# A nanobody against a Bacteroides KilA-N domain protein

The nanobody covers a largely hydrophobic surface of a KilA-N domain protein from Bacteroides, spanning the start of the chain, nearby strands and a loop. Structures and effects on binding are all computational, judged from predicted interfaces rather than measured.

Target sequence: MAELRILDFNGTQVSFVVGGRTVLVCVSELSKSLTKAQQPSRWLATKQAKELIRQISQMKRIQVESLVNVRHGGVINGTWMYAEVAVAYAKWLSPEIGKNCSEGIKEVIGVKTSK

Starting nanobody: QVKLEESGGGSVQAGGSLRLSCAASGHTLRIGDMGWFRQVPGKEREGVARIRTSDGSTWYADSVRDRFTISQDNAKNTVYLQMNSLKLEDTAIYYCTLRIRFPFPPPLDVEVWGQGTQVTVSS

The predicted pose of the binder on its target:
Amino acid sequence: MAELRILDFNGTQVSFVVGGRTVLVCVSELSKSLTKAQQPSRWLATKQAKELIRQISQMKRIQVESLVNVRHGGVINGTWMYAEVAVAYAKWLSPEIGKNCSEGIKEVIGVKTSK
Amino acid sequence: QVKLEESGGGSVQAGGSLRLSCAASGHTLRIGDMGWFRQVPGKEREGVARIRTSDGSTWYADSVRDRFTISQDNAKNTVYLQMNSLKLEDTAIYYCTLRIRFPFPPPLDVEVWGQGTQVTVSS
């Protein structure tokens, strides 16, 4: 059973799903107030993003379809990315957004506990 | 974070009625299966009633069928449990739940739980 977590980064709320060893990030929430050139679809179309996703798929033995999922409508709408892919997209947006995404993933994993 | 908030619990004499409410709030995934579990201390929790919010279909445990009714108000993101003809064995902590399936490969089932509300039935 997975857990839904929502973290706040300076007023921007971002949803994470944590189940087993899987962390998914709703990256369309990261980019909600950003320009159209900064949306996930624009990054995903780049050669650099496609090559990175292929490498992550090979290295982690995770199919590409599990790394990026785009949903329209319903309660789980938006673009969801596996953690490493999400961090790469977030860094492409800016160093600050990249840092926030990385910190969020660490927090929701919770391996250090909430001490 | 998605938060489920139960209300309506309390004490009642056998044969009486109570109505539980569960409101979902926060950055919520608003469509999914909502329902109620209950737990008597020292026992495993058990499902009581569920409603699929998309089509309104319901499920009830045999022990509560025809006495309890689950319903929804999607505009308020709220689910209700009407409990009639209450029995001593209905005494428990009642938990609201929201279950959502993420259809990613592999599919992930996400479940959110409320804090629980005490229902006590006395003779």

Numbering runs sequentially along each chain, without an antibody scheme. Initially, the binder's CDR1 meets target Leu4, Glu29, Val75 and Ile76. Its CDR3 reaches target Val17, Leu24 and Trp80, then runs beside Met1 to Leu4. Each variant is built on and compared with the baseline, the best design up to that point.

## CDR1 and CDR3 across the target's face

R30N+F104Y+V110S is predicted to bind more weakly than the start. Binder Arg30 originally rests against target Val75, Phe104 against Leu24, Asn69 and Trp80, and Val110 against Ala2, Glu3 and Leu4. The variant cannot be placed reliably, so its contacts are unknown and no single mutation can be blamed.

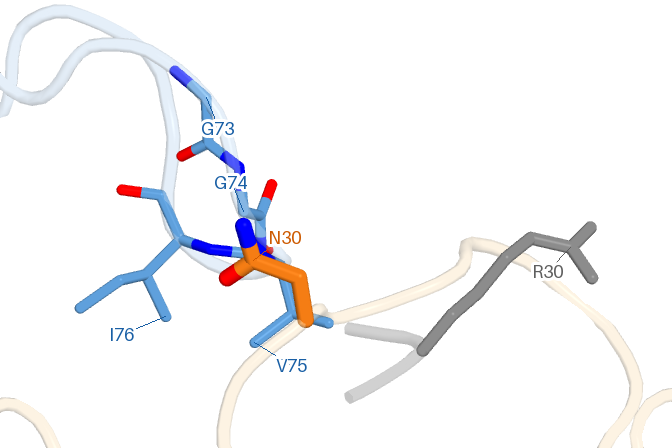
R30N overlaid on the earlier pose near target Gly74, Val75 and Ile76, with the old side chain gray, the new one orange and target residues blue. In every panel, a dashed line is a polar contact in that particular model; the text counts only contacts that most of the models share.

V110Y is about level with the baseline by the score. The tyrosine keeps target Glu3 and Leu4 but gives up Ala2. Elsewhere, binder Phe102, Phe104 and Pro105 gain packing while Pro105 loses its backbone hydrogen bond to target Ser66. There seems to be room for a ring here, with no net benefit.

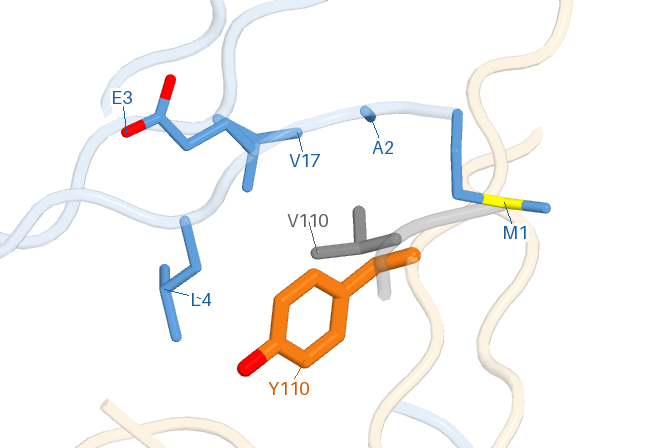
V110Y beside target Ala2, Glu3, Leu4 and Val17.

R99E gives a poorer predicted binder. Arg99 in CDR3 only grazes target Met1, and the glutamate variant has no dependable pose. So slight a contact does not explain the decline.

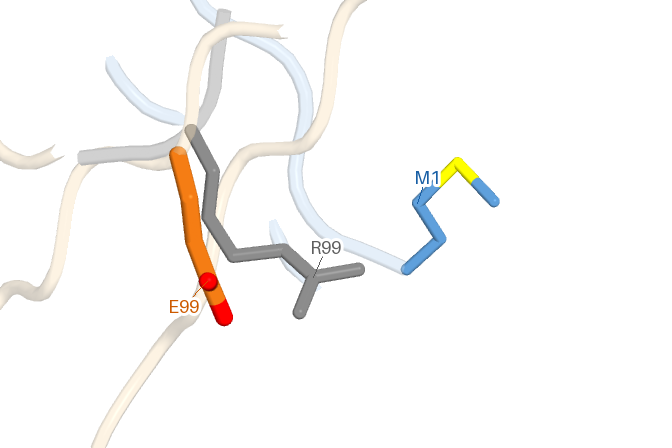
R99E near target Met1.

F104R is also inferior by the score, and its placement is uncertain. The mutation removes the ring lying against target Leu24, Asn69 and Trp80, a mostly nonpolar site where a charge is probably costly to bury.

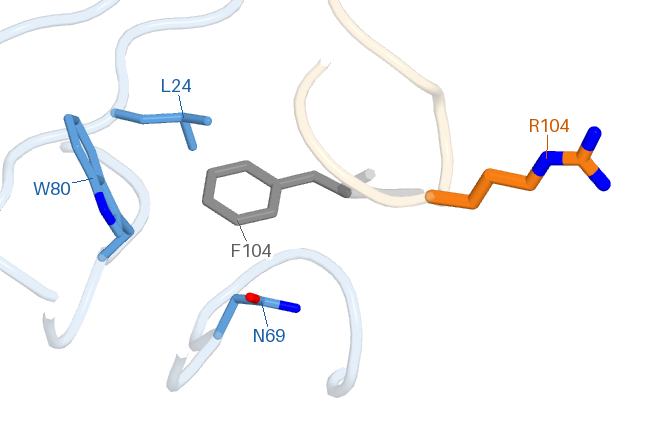
F104R overlaid on the earlier pose, with target Leu24, Asn69 and Trp80.

R30Q is predicted to bind far more tightly and becomes the baseline. Arg30 leaned on target Val75, whereas the glutamine has no lasting partner. The pose shifts: binder Val2 gains target Val75, Arg99 settles against Met1 and Phe102 reaches Leu24, while His27 lets go of Ile6 and its hydrogen bond to Glu29. The benefit may come from this repositioning.

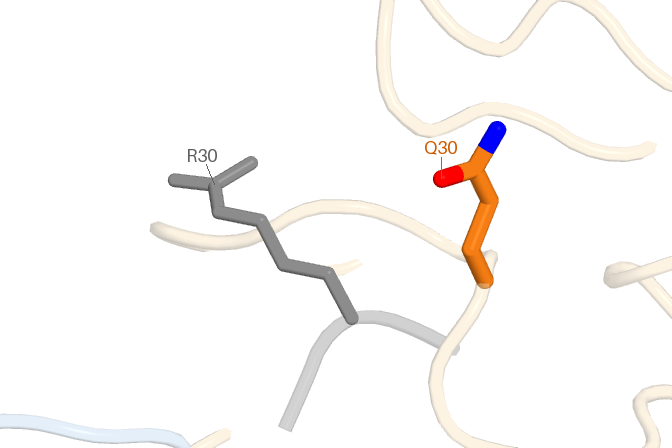
R30Q, with the old binder overlaid on the new pose and no target residue close enough to draw.

## The CDR3 tip and its flanks

I100L+F104I+V110S is a much poorer predicted binder. In the baseline, binder Ile100 contacts target Val75 and Ile76, Val110 contacts Leu4, and Phe104 nestles among Leu24, Ser66 to Asn69, and Trp80. No trustworthy pose emerges. Disturbing these hydrophobic contacts together is a plausible cause, though their shares cannot be separated.

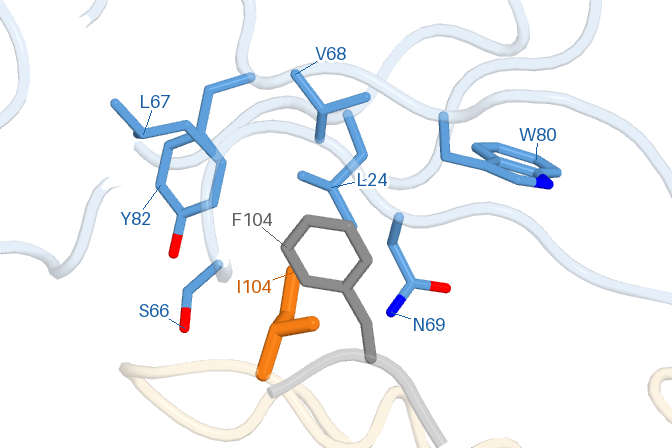
F104I among target Leu24, Ser66, Asn69 and Trp80.

I31T+R99D+E111Y is far inferior by the score. Binder position 31 loses target Val75, and Asp99 merely brushes Met1. Tyr111 preserves the glutamate's Met1 contact and backbone hydrogen bonds to Ala2 and Leu4. The lost packing points toward positions 31 and 99, without isolating either.

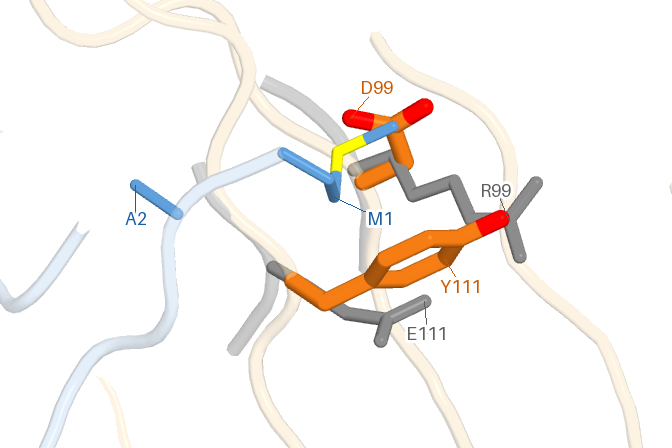
E111Y and R99D near target Met1 and Ala2.

F102Q+F104H+E111K leaves predicted binding essentially unchanged and is not kept. Binder Phe102 touched target Val17, Leu24, Ile76 and Trp80; the glutamine retains Ile76 and hydrogen-bonds to the backbone of Val75 and Ile76. His104 leaves the phenylalanine's site and only skims Arg71, while Lys111 keeps the glutamate's contacts. New polar bonds, including one from the backbone of binder Pro106 to target Arg71, may offset the lost aromatic packing.

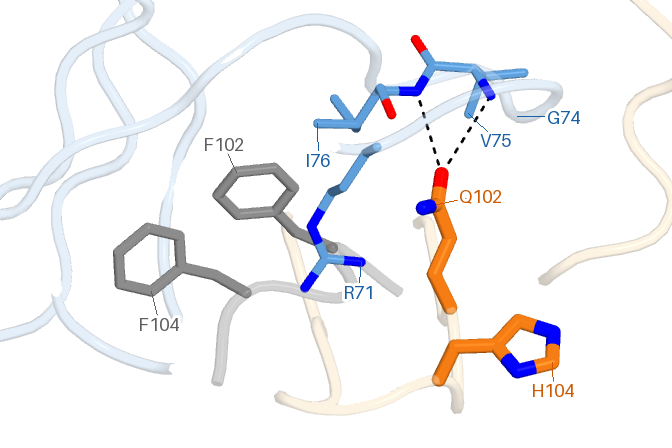
F102Q and F104H near target Arg71, Val75 and Ile76, with the old binder overlaid on the new pose.

R99S is predicted to bind more weakly. The serine no longer holds contact with target Met1, suggesting that the arginine's long carbon stem supplies useful packing.

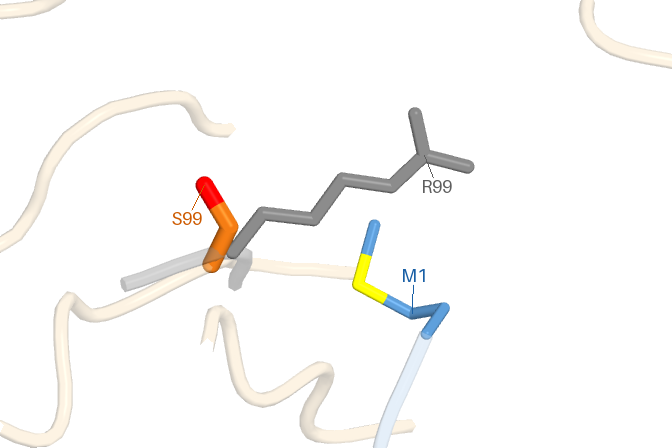
R99S near target Met1.

With F104P, the design is inferior by the score. The proline makes a backbone hydrogen bond to target Asn69 but loses the ring's packing, including Leu24 and Trp80. That bond appears too little to compensate.

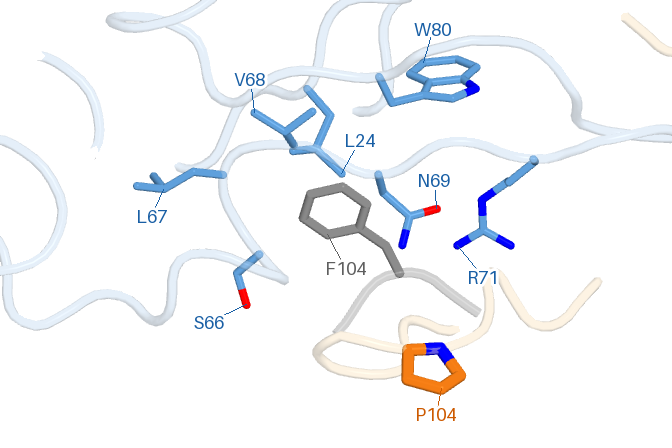
F104P with target Leu24, Asn69 and Trp80.

P105K produces a better predicted binder and is carried forward. The proline had a backbone hydrogen bond to target Ser66 and rested against Asn69; the lysine's backbone bonds to both. Unlike proline, lysine has a backbone NH to donate and allows more flexibility, which may help the loop fit. Binder Phe104 also gains target Ile76 and Leu108 gains Ala2, though some neighboring packing is lost.

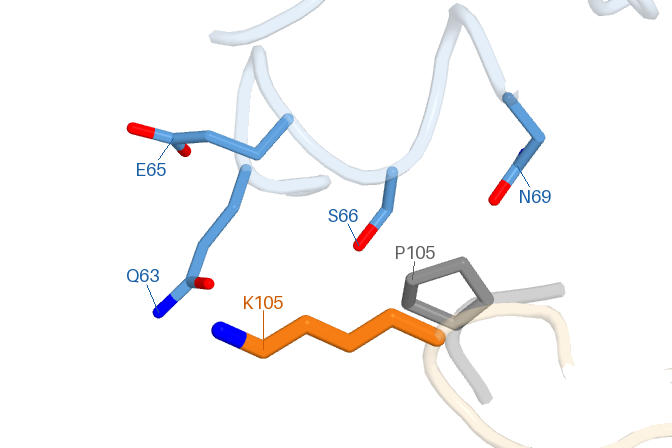
P105K beside target Glu65, Ser66 and Asn69.

## The N-terminal strand and the Trp80 patch

E111R is superior by the score and joins the baseline. The arginine keeps the backbone hydrogen bonds to target Ala2 and Leu4 but drops the Met1 contact, and binder Trp113 gains a hydrogen bond to Glu3. Removing a negative charge near Glu3 may help, although no salt bridge appears and the earlier combinations that replaced Glu111 brought no gain.

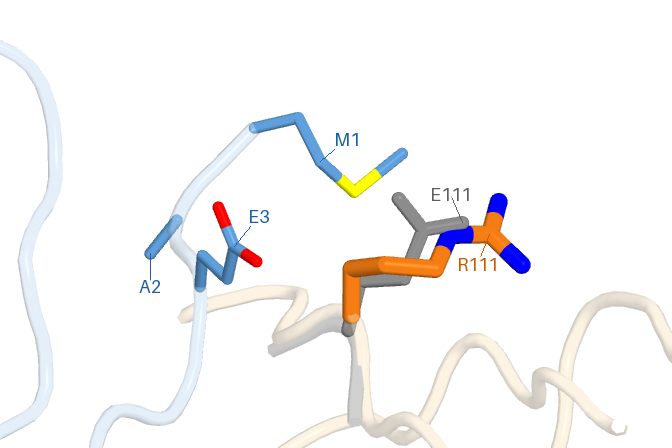
E111R alongside target Met1, Ala2 and Glu3.

F104Y, now on its own, is predicted to bind much more weakly. The phenylalanine sits against target Val17, Leu24, Asn69, Ile76 and Trp80. The tyrosine keeps Leu24 and Asn69 and hydrogen-bonds to the Ser66 backbone, but loses Val17, Ile76 and Trp80. Its hydroxyl apparently draws the ring away from the hydrophobic patch, and packing gained by binder Ile100 and Phe102 does not make up for it.

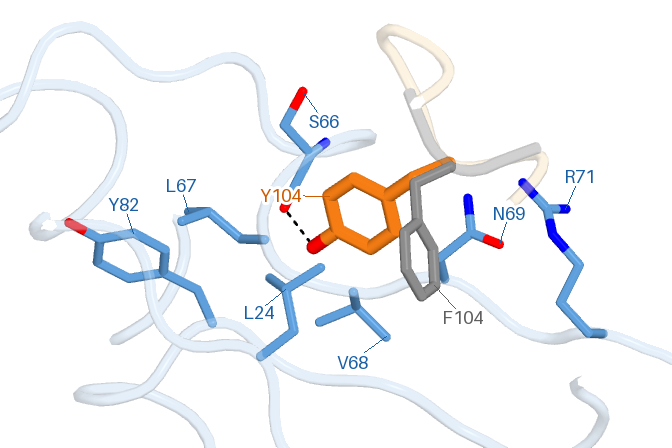
F104Y with target Leu24, Ser66 and Asn69.

## The rim at Val75 and Met1

T28Y makes no real difference by the score. Threonine and tyrosine at this CDR1 position both only graze target Val75, so the larger side chain finds nothing more to grip.

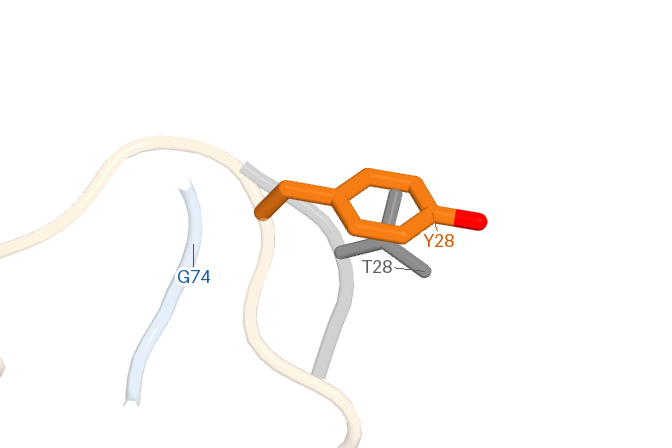
T28Y near target Gly74.

T28G+Q30R+R99I is predicted to bind more tightly and becomes the baseline. Neither Gly28 nor the restored Arg30 holds a target contact, while Ile99 takes over the packing against Met1. Binder Gln1 gains target Ile76, Trp80 and a hydrogen bond to the Asn77 backbone. Isoleucine plausibly suits methionine, and glycine may loosen CDR1, but neither is tested alone. Arginine at 30 is evidently acceptable in this setting.

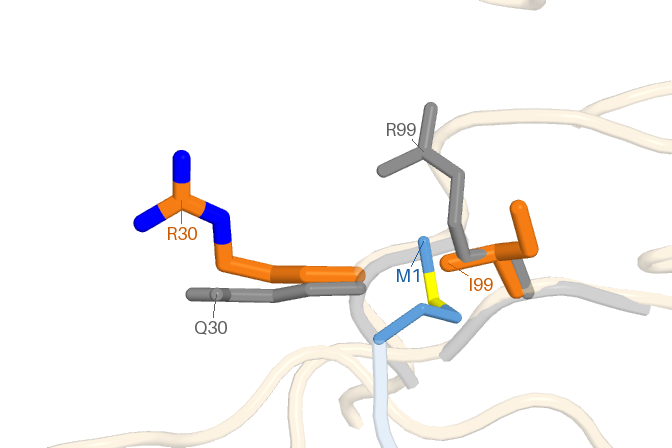
R99I and Q30R, with target Met1.

I99M+P103E+V110L is a far poorer predicted binder. Met99 still meets target Met1. Glu103 keeps the backbone hydrogen bond to Arg71 and lies against that residue, but loses the proline's packing with Val75 and Ile76. Leu110 retains Ala2 and Val17 while losing Glu3 and Leu4. These losses could explain the drop, though no mutation is isolated.

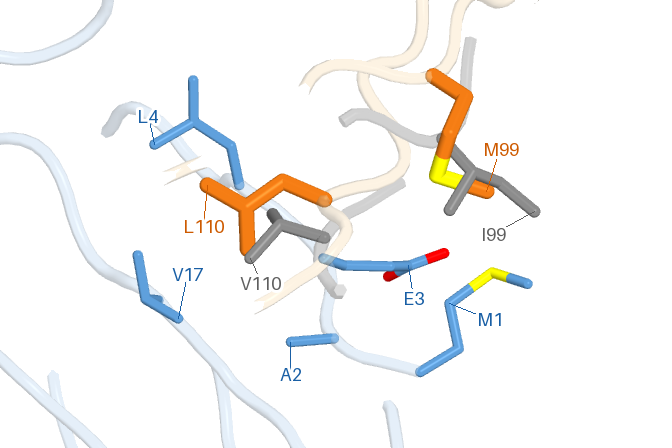
V110L and I99M near target Met1, Ala2, Leu4 and Val17.

R101H is inferior by the score. Binder Arg101 has only a glancing contact with target Val75, and the histidine has no persistent one. Binder Gln1 also loses target Ile76 and Trp80, and Phe102 loses Val75, suggesting that the arginine helps position other residues.

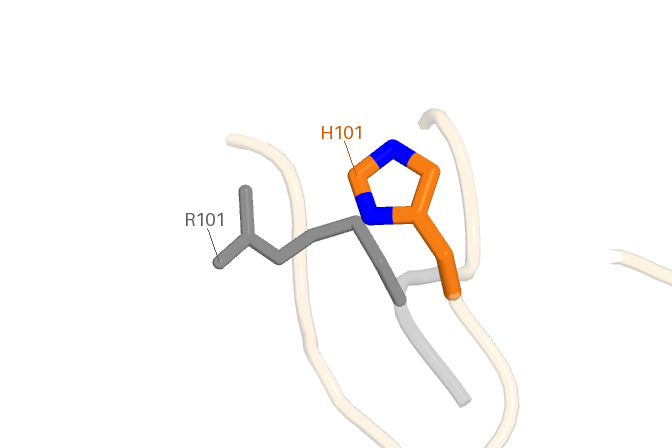
R101H, with no target residue close enough to draw.

## What the target asks of a binder

The best design carries T28G+R99I+P105K+E111R, with position 30 back to arginine. Its interface is confidently modelled, and it is predicted to bind far more tightly than the start.

Final nanobody: QVKLEESGGGSVQAGGSLRLSCAASGHGLRIGDMGWFRQVPGKEREGVARIRTSDGSTWYADSVRDRFTISQDNAKNTVYLQMNSLKLEDTAIYYCTLIIRFPFKPPLDVRVWGQGTQVTVSS

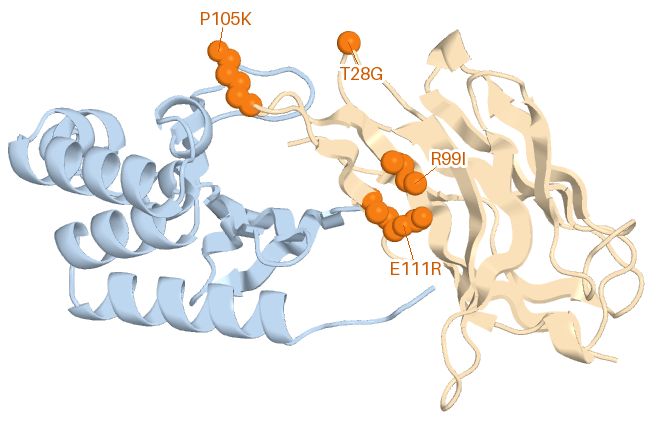
The final complex, with the target pale blue, the binder pale orange and side chains that differ from the start as orange spheres.

The predictions favor a hydrophobic CDR3 tip, with Phe102, Pro103 and especially Phe104 covering target Val17, Leu24, Val75, Ile76 and Trp80. Beside it, they prefer lysine to proline at 105, where the backbone bonds to target Ser66 and Asn69 and the residue lies against Glu65.

Along the target's N-terminus, they favor backbone pairing through binder Asp109 and Arg111, with arginine preferred to glutamate at 111. Position 110 suits valine or tyrosine against target Leu4, and position 99 seems to need enough nonpolar side chain to meet Met1, as isoleucine provides. Binder Gln1 and Val2 add contacts around target Val75 to Trp80, while the preference at position 30 appears to depend on context.

The predictions argue against acidic or small polar residues at 99, histidine in place of Arg101, and arginine, proline or tyrosine at 104. Giving up the phenylalanines at the tip breaks even only in a combination that adds new hydrogen bonds.